Mutating a nanobody against an ANTAR domain protein

The starting design is a 113-residue nanobody that sits against a mostly helical surface of an ANTAR domain-containing protein from Xanthomonas arboricola. The structures are all predictions, and each verdict on binding is computed from them rather than measured.

Target sequence: MRVLLVNDTEKPIGELRQALTCAGYAAVGAGVAAYVVDGLALARLAPIVQVALARFAQESNMRKRLDDVQQALQDRKLSDRAKGLLMEKRGLSEADAYAALRQQAMKQGVKLAEVARRIVAMAELLG

Starting nanobody: DVQLQASGGGSVQAGGSLRLSCVASQNIDDFWSMGWYRQVPGSQRERVALIGPKSAKYAGSVEGRFTISRDNAKNSIYLQMNNLKPEDSAVYYCRADTFYDYWGQGTQVTVSS

The two are predicted to dock like this:
Amino acid sequence: MRVLLVNDTEKPIGELRQALTCAGYAAVGAGVAAYVVDGLALARLAPIVQVALARFAQESNMRKRLDDVQQALQDRKLSDRAKGLLMEKRGLSEADAYAALRQQAMKQGVKLAEVARRIVAMAELLG
Amino acid sequence: DVQLQASGGGSVQAGGSLRLSCVASQNIDDFWSMGWYRQVPGSQRERVALIGPKSAKYAGSVEGRFTISRDNAKNSIYLQMNNLKPEDSAVYYCRADTFYDYWGQGTQVTVSS
Repeated sequence: MRVLLVNDTEKPIGELRQALTCAGYAAVGAGVAAYVVDGLALARLAPIVQVALARFAQESNMRKRLDDVQQALQDRKLSDRAKGLLMEKRGLSEADAYAALRQQAMKQGVKLAEVARRIVAMAELLG
Repeated sequence: DVQLQASGGGSVQAGGSLRLSCVASQNIDDFWSMGWYRQVPGSQRERVALIGPKSAKYAGSVEGRFTISRDNAKNSIYLQMNNLKPEDSAVYYCRADTFYDYWGQGTQVTVSS
């Protein structure tokens, strides 16, 4: 099923086109004219668009949540590795290794994972 | 640059006590931890005690006899050494841990039989 998109403003037709494609419609642009394709009346376009936009928003939210979880996992792995290096190389207890990471993050105004990255990088550079 | 001044060493009979002091040239809250190490000639330095904001740790050979403490107001750490044994004789060094390692010059402890 094809849906002809007509937009006399530049407002976000790209997002609408993508949403219609995700919903299984072939979005076809024809400049300034609107056509009904395969018997689809213009009055039925609004509900189709609303469903397509809702599904696109849902998929976008799920992808963002997955990306956030993956980033948190990587940050945790990096912090654990830096903690291990402080415990092994400096003899710190686990509690004091975490305190050192937090203290350094506060002092430098950066995330704990960034301090962890710097410590791991320093250890790799020194061999 | 950080400077560490260790003091309080000396000679004592076995069973006696000594208290070592280490004064830092800056606020010790800026360090991740501080500690005491000791070394006899011909050996590597060994960790004796370590103190951070959350905990203190000790070598097994000194646990129960030595106590490490810190006084942030004086930028200092201390090592109270009780029931000293001849095998505790060594040069004792203060160390501060950050991204960089800082060491004091050491203070001699000698325990006679």

Residues are numbered sequentially along each chain, not by an antibody scheme. The nanobody's CDR1 reaches target Q103, Q104 and K107. CDR2 lies along the target's G91–S93 loop and the following helix, around D96. CDR3 gathers around target R90 and extends to the nonpolar I119 and M122. Mutations always refer to the nanobody, and each candidate is made from the running best and compared with it.

The first candidate is F31W/F99L. F31 only grazes target Q103, while F99 rests against target Q104, I119 and M122 and hydrogen-bonds to R90 through its backbone. Predicted affinity falls sharply, and the model cannot place the nanobody reliably. Leucine may cover the nonpolar patch less well than a ring, though the bulkier W31 could also be responsible.

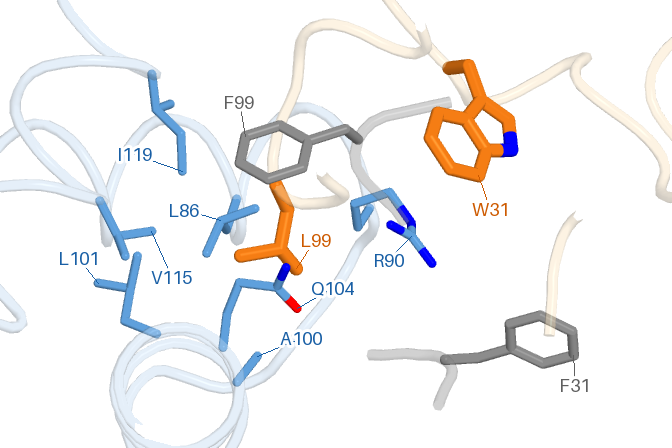
F31W and F99L near target R90, Q104 and I119, with old side chains in gray, new ones in orange and target residues in blue. Each close-up shows one of several predicted models, with close polar atoms joined by dashes; some don't hold up in repeat predictions, and the text doesn't count them.

D29N/D30S neutralizes two CDR1 acids. The backbone of D29 bonds to target Q103, and D30 holds target K107 by a salt bridge and a backbone hydrogen bond. The pair is predicted to be harmful, leaving the binding mode uncertain. Serine cannot balance the lysine's charge, which is one plausible cause.

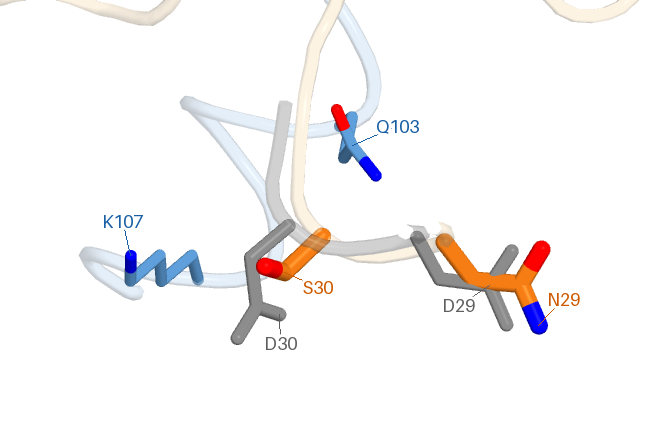
D29N and D30S beside target Q103 and K107.

Next comes K54G/S55A/K57R/D97G. K54 lies against target A95, D96 and A99, S55 hydrogen-bonds to target S93 and D96, K57 bonds to the backbone of target G91, and D97 forms a salt bridge with target R90. This candidate underperforms badly in silico and has no dependable placement. Losing both a hydroxyl and a carboxylate probably strips polar anchors from separate loops.

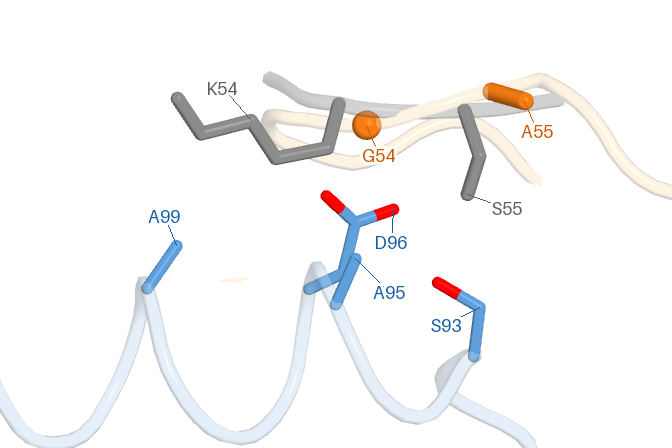
K54G and S55A, laid onto the earlier pose, with target S93, A95, D96 and A99.

L50F/D97Y puts aromatic rings in place of L50, which contacts target G91 and L92, and D97, the partner of target R90. It is expected to reduce affinity greatly, and no convincing complex emerges. Tyrosine lacks the negative charge, and phenylalanine may crowd the target loop.

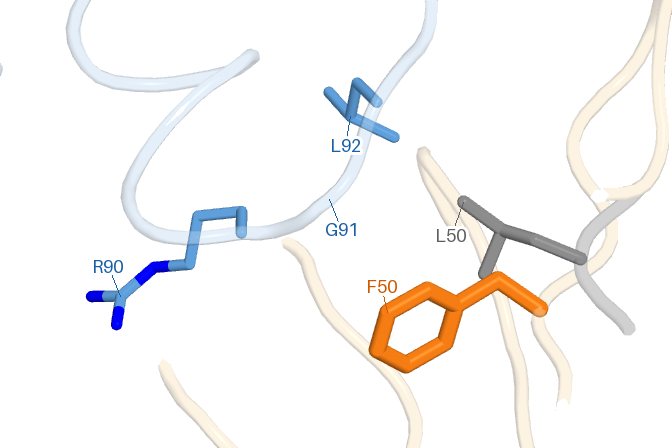
L50F beside target R90, G91 and L92.

In P53G/K57F/D97E, the residues replaced are a proline that brushes target D96, the lysine bonded to target G91, and the aspartate facing target R90. The set is predicted to be very damaging, with the docking unresolved. Glutamate keeps the charge, so the cause may be its extra length, a more flexible CDR2, or a ring at 57 that cannot donate a hydrogen bond.

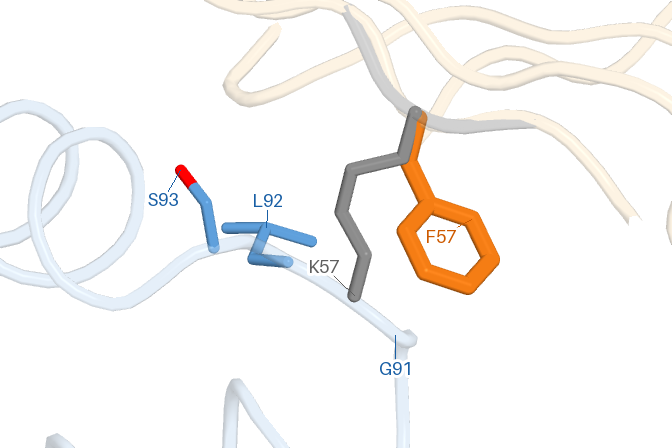
K57F, laid onto the earlier pose, with target G91, L92 and S93.

F31Q/K57S changes the ring at the margin of target Q103 and the lysine reaching target G91 and S93. Predicted affinity falls steeply, without a trustworthy structure. Serine is probably too short to reach the G91 backbone. F31 might also support its own loop, a role that target contacts would not reveal.

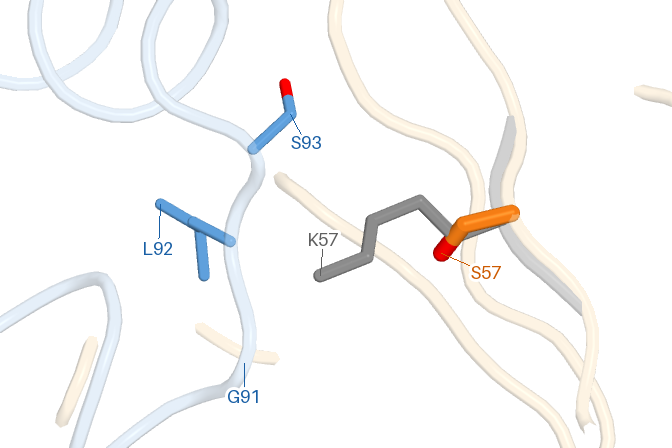
K57S, laid onto the earlier pose, near target G91, L92 and S93.

P53F/F99W/Y100L alters the proline near target D96, the ring on target I119 and M122, and a tyrosine with no lasting target contact. The combination is predicted to be advantageous and becomes the running best. F53 lies across target A99, A100 and Q103 and bonds to D96 through its backbone. W99 adds contact with target V115 and R118 and a hydrogen bond to Q104, while L100 stays unengaged. Small alanines leave room for a ring on a helix face, so added burial plausibly outweighs some lost CDR1 contacts and the lost backbone bond from 99 to target R90.

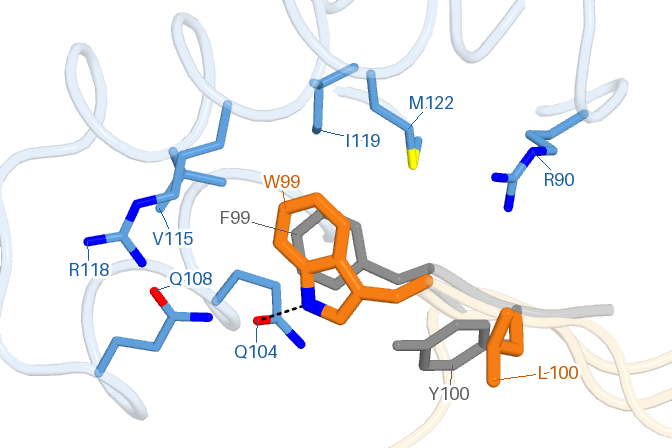
F99W and Y100L with target Q104, V115, R118, I119 and M122.

S33G/K54V/S55T follows. S33 now only skims target L92, K54 touches target A95 and D96, and S55 bonds to target S93 and D96. The candidate underperforms in silico. V54 and T55 preserve their predecessors' contacts, but D97 loses its salt bridge to target R90 and W99 lets go of target Q104. Glycine may loosen the nanobody and shift the interface, although the local contacts do not explain the result.

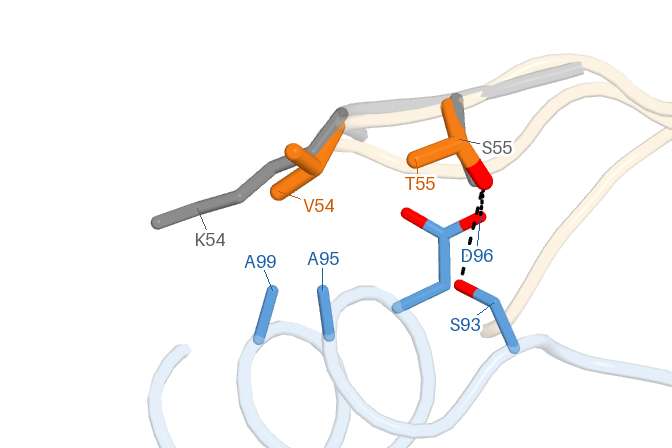
K54V and S55T beside target S93, A95, D96 and A99.

G52L/F53T/R95G/D97S replaces the ring on target A99 and A100 and the acid paired with target R90, along with G52 and R95, which lightly touch target D96 and R90 respectively. It is predicted to be severely harmful, and the nanobody finds no clear seat. Threonine offers less surface and serine no charge, so both sides of the interface probably suffer.

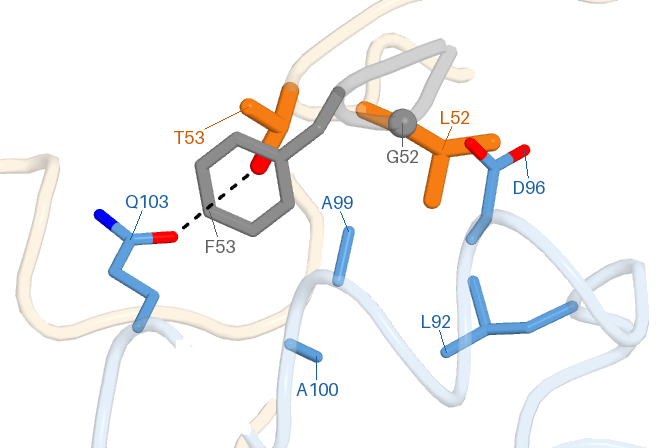
G52L and F53T with target L92, D96, A99, A100 and Q103.

D29P/S55F/D97P acts on D29, now peripheral to target Q103, on S55, bonded to target S93 and D96, and on D97, paired with target R90. A large fall in affinity is predicted, with no credible arrangement of the chains. Phenylalanine has no hydroxyl for that polar spot, and the prolines may distort their loops.

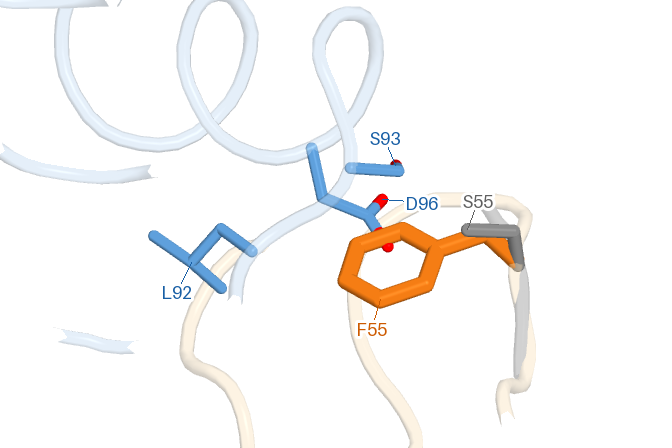
S55F, laid onto the earlier pose, beside target L92, S93 and D96.

Then comes W32L/K54R/S55R/T98R. W32 rests on target L86, A100 and Q104, K54 and S55 engage target D96, and the backbone of T98 bonds to target R90. In silico this candidate underperforms by a wide margin, and its placement is unreliable. Leucine likely fills the tryptophan's space poorly, and an arginine at 98 could be repelled by target R90 and K107.

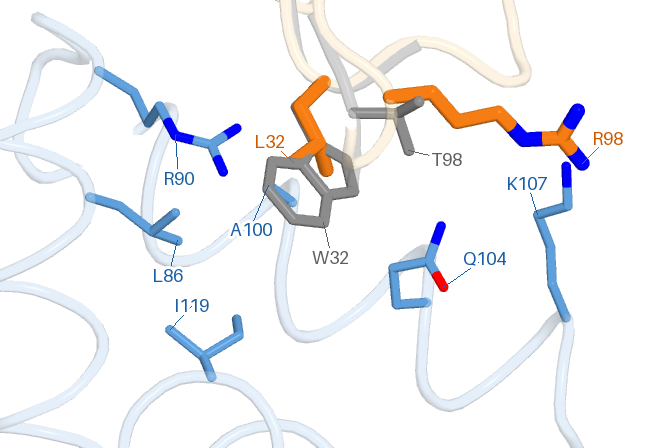
W32L and T98R, laid onto the earlier pose, with target L86, R90, A100, Q104 and K107.

S55T/K57Q changes the hydrogen-bonding partners of target S93 and D96 and of target G91. Predicted affinity rises, and both mutations are carried forward. T55 and Q57 keep those bonds. Framework R47 now also bonds to the G91 backbone, W99 gains a backbone bond to target R90, and W32 replaces W99 as hydrogen-bond partner of target Q104. Glutamine remains a long donor while shedding positive charge near R90, which may help, but neither mutation is tested alone.

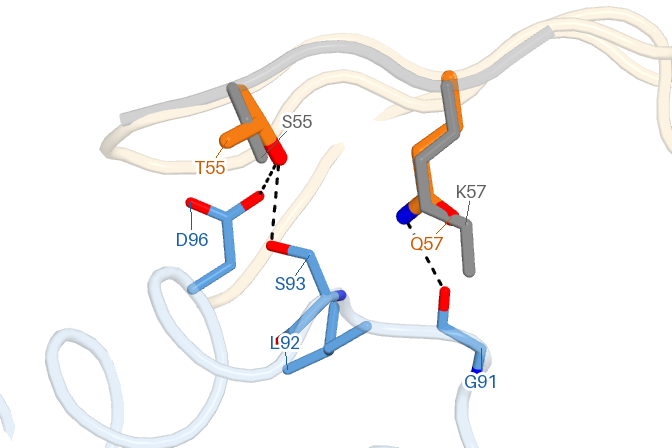
S55T and K57Q with target G91, L92, S93 and D96.

S33G/T55S/W99F/L100P involves S33 at the edge of target L92, T55 on target S93 and D96, W99 on target Q104, R118, I119 and M122, and the unengaged L100. It is expected to reduce affinity drastically, and the model settles on no firm complex. S55 and F99 both docked in the starting design, so suspicion falls on the backbone effects of glycine and proline.

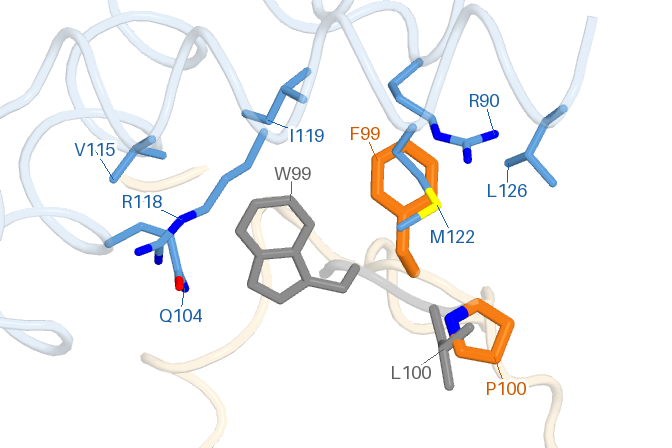
W99F and L100P near target R90, Q104, R118, I119 and M122.

D29V/L50A/D97S replaces an aspartate grazing target Q103, the leucine against target L92, and the aspartate paired with target R90. These mutations are predicted to be damaging. V29 makes a backbone bond to Q103, but A50 loses L92 and S97 hardly reaches R90. The missing nonpolar contact and salt bridge probably outweigh that gain.

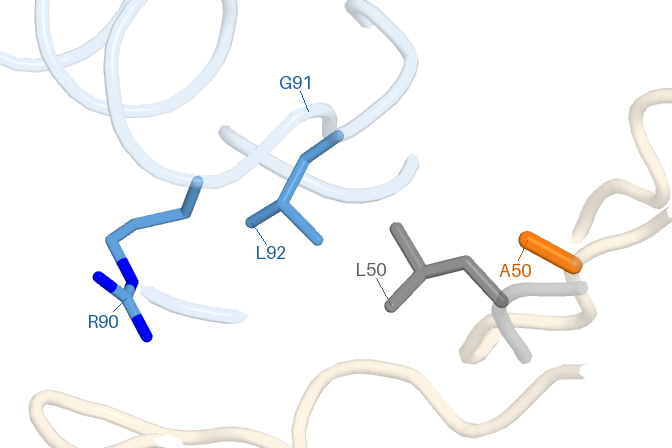
L50A beside target R90, G91 and L92.

F53K/W99F changes the ring covering target A99, A100 and Q103 and the ring covering target R118, I119 and M122. Predicted affinity falls heavily. K53 keeps the backbone bond to target D96 and contact with A99 but gives up A100 and Q103, while F99 loses R118. A charged, flexible chain seems a poor cover for alanines, though the smaller ring at 99 may contribute.

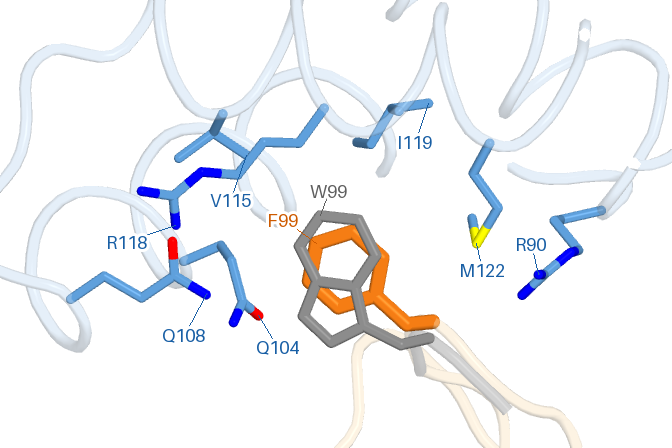
W99F with target Q104, R118, I119 and M122.

D30R/F53L/R95Y alters the salt-bridge partner of target K107, the ring on target A99, A100 and Q103, and an arginine just touching target R90. The trio is predicted to be highly harmful, and no well-defined complex results. R30 would face a like charge, and leucine may not match the broad face of phenylalanine.

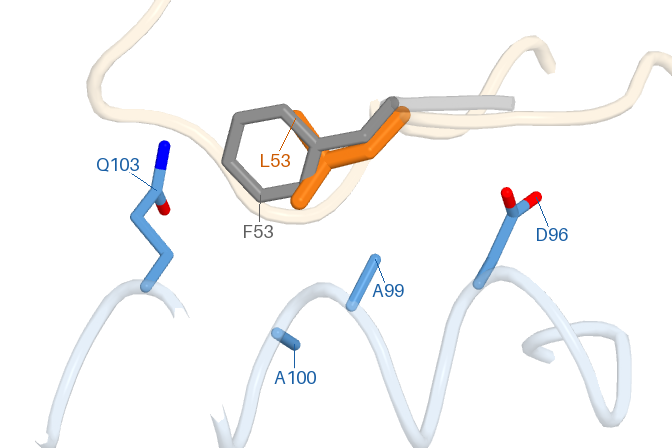
F53L beside target D96, A99, A100 and Q103.

In K54V/T98Y/W99F/D101P, K54 touches target A95, D96 and A99, T98 bonds to target R90 through its backbone, W99 spans target Q104, R118, I119 and M122, and D101 no longer has a stable partner. This candidate outperforms the running best in silico and replaces it. Y98 keeps the R90 bond, lies against Q104 and hydrogen-bonds to target Q104 and Q108. F99 holds R118, I119 and M122, V54 retains A95 and D96, and P101 brushes R90. Tyrosine's ring and hydroxyl suit the glutamines and may explain the gain, though its effect is not isolated. Since K54V and W99F also appear in weaker candidates, those losses may stem from their companion mutations.

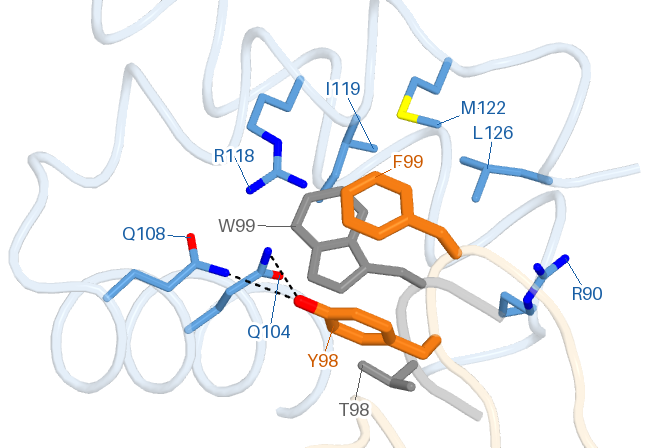
T98Y and W99F with target R90, Q104, Q108, R118, I119 and M122.

That candidate is the overall best. It carries P53F/K54V/S55T/K57Q/T98Y/Y100L/D101P, with position 99 back to phenylalanine. Its predicted affinity is far above that of the start, although the modelled interface is only moderately confident.

Final nanobody: DVQLQASGGGSVQAGGSLRLSCVASQNIDDFWSMGWYRQVPGSQRERVALIGFVTAQYAGSVEGRFTISRDNAKNSIYLQMNNLKPEDSAVYYCRADYFLPYWGQGTQVTVSS

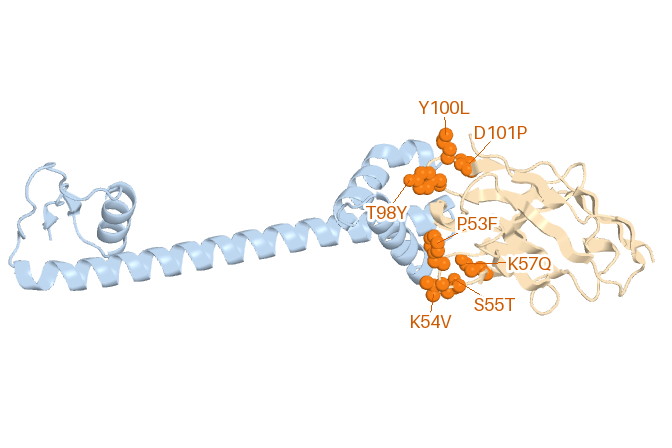
The final complex, with the target in pale blue, the nanobody in pale orange and side chains that differ from the start as orange spheres.

For this target, the predictions favor aromatic cover of the helices: nanobody W32 on target L86, A100, I119 and L126, F53 on target A99, A100 and Q103, and phenylalanine or tryptophan at 99 on target R118, I119 and M122. They also favor tyrosine at 98 for target Q104 and Q108, and leucine at 50 against target L92. The preferred polar anchors are aspartates at 30 and 97 facing target K107 and R90, a small hydroxyl side chain at 55 for target S93 and D96, and a long donor such as glutamine at 57 for the target G91 backbone.

Because the mutations came in groups, these preferences are inferences. The predictions weigh against replacing D97, which accompanied a loss every time, against trading the interface rings for nonaromatic side chains, against glycine at 33, and against adding positive charge near target R90 and K107.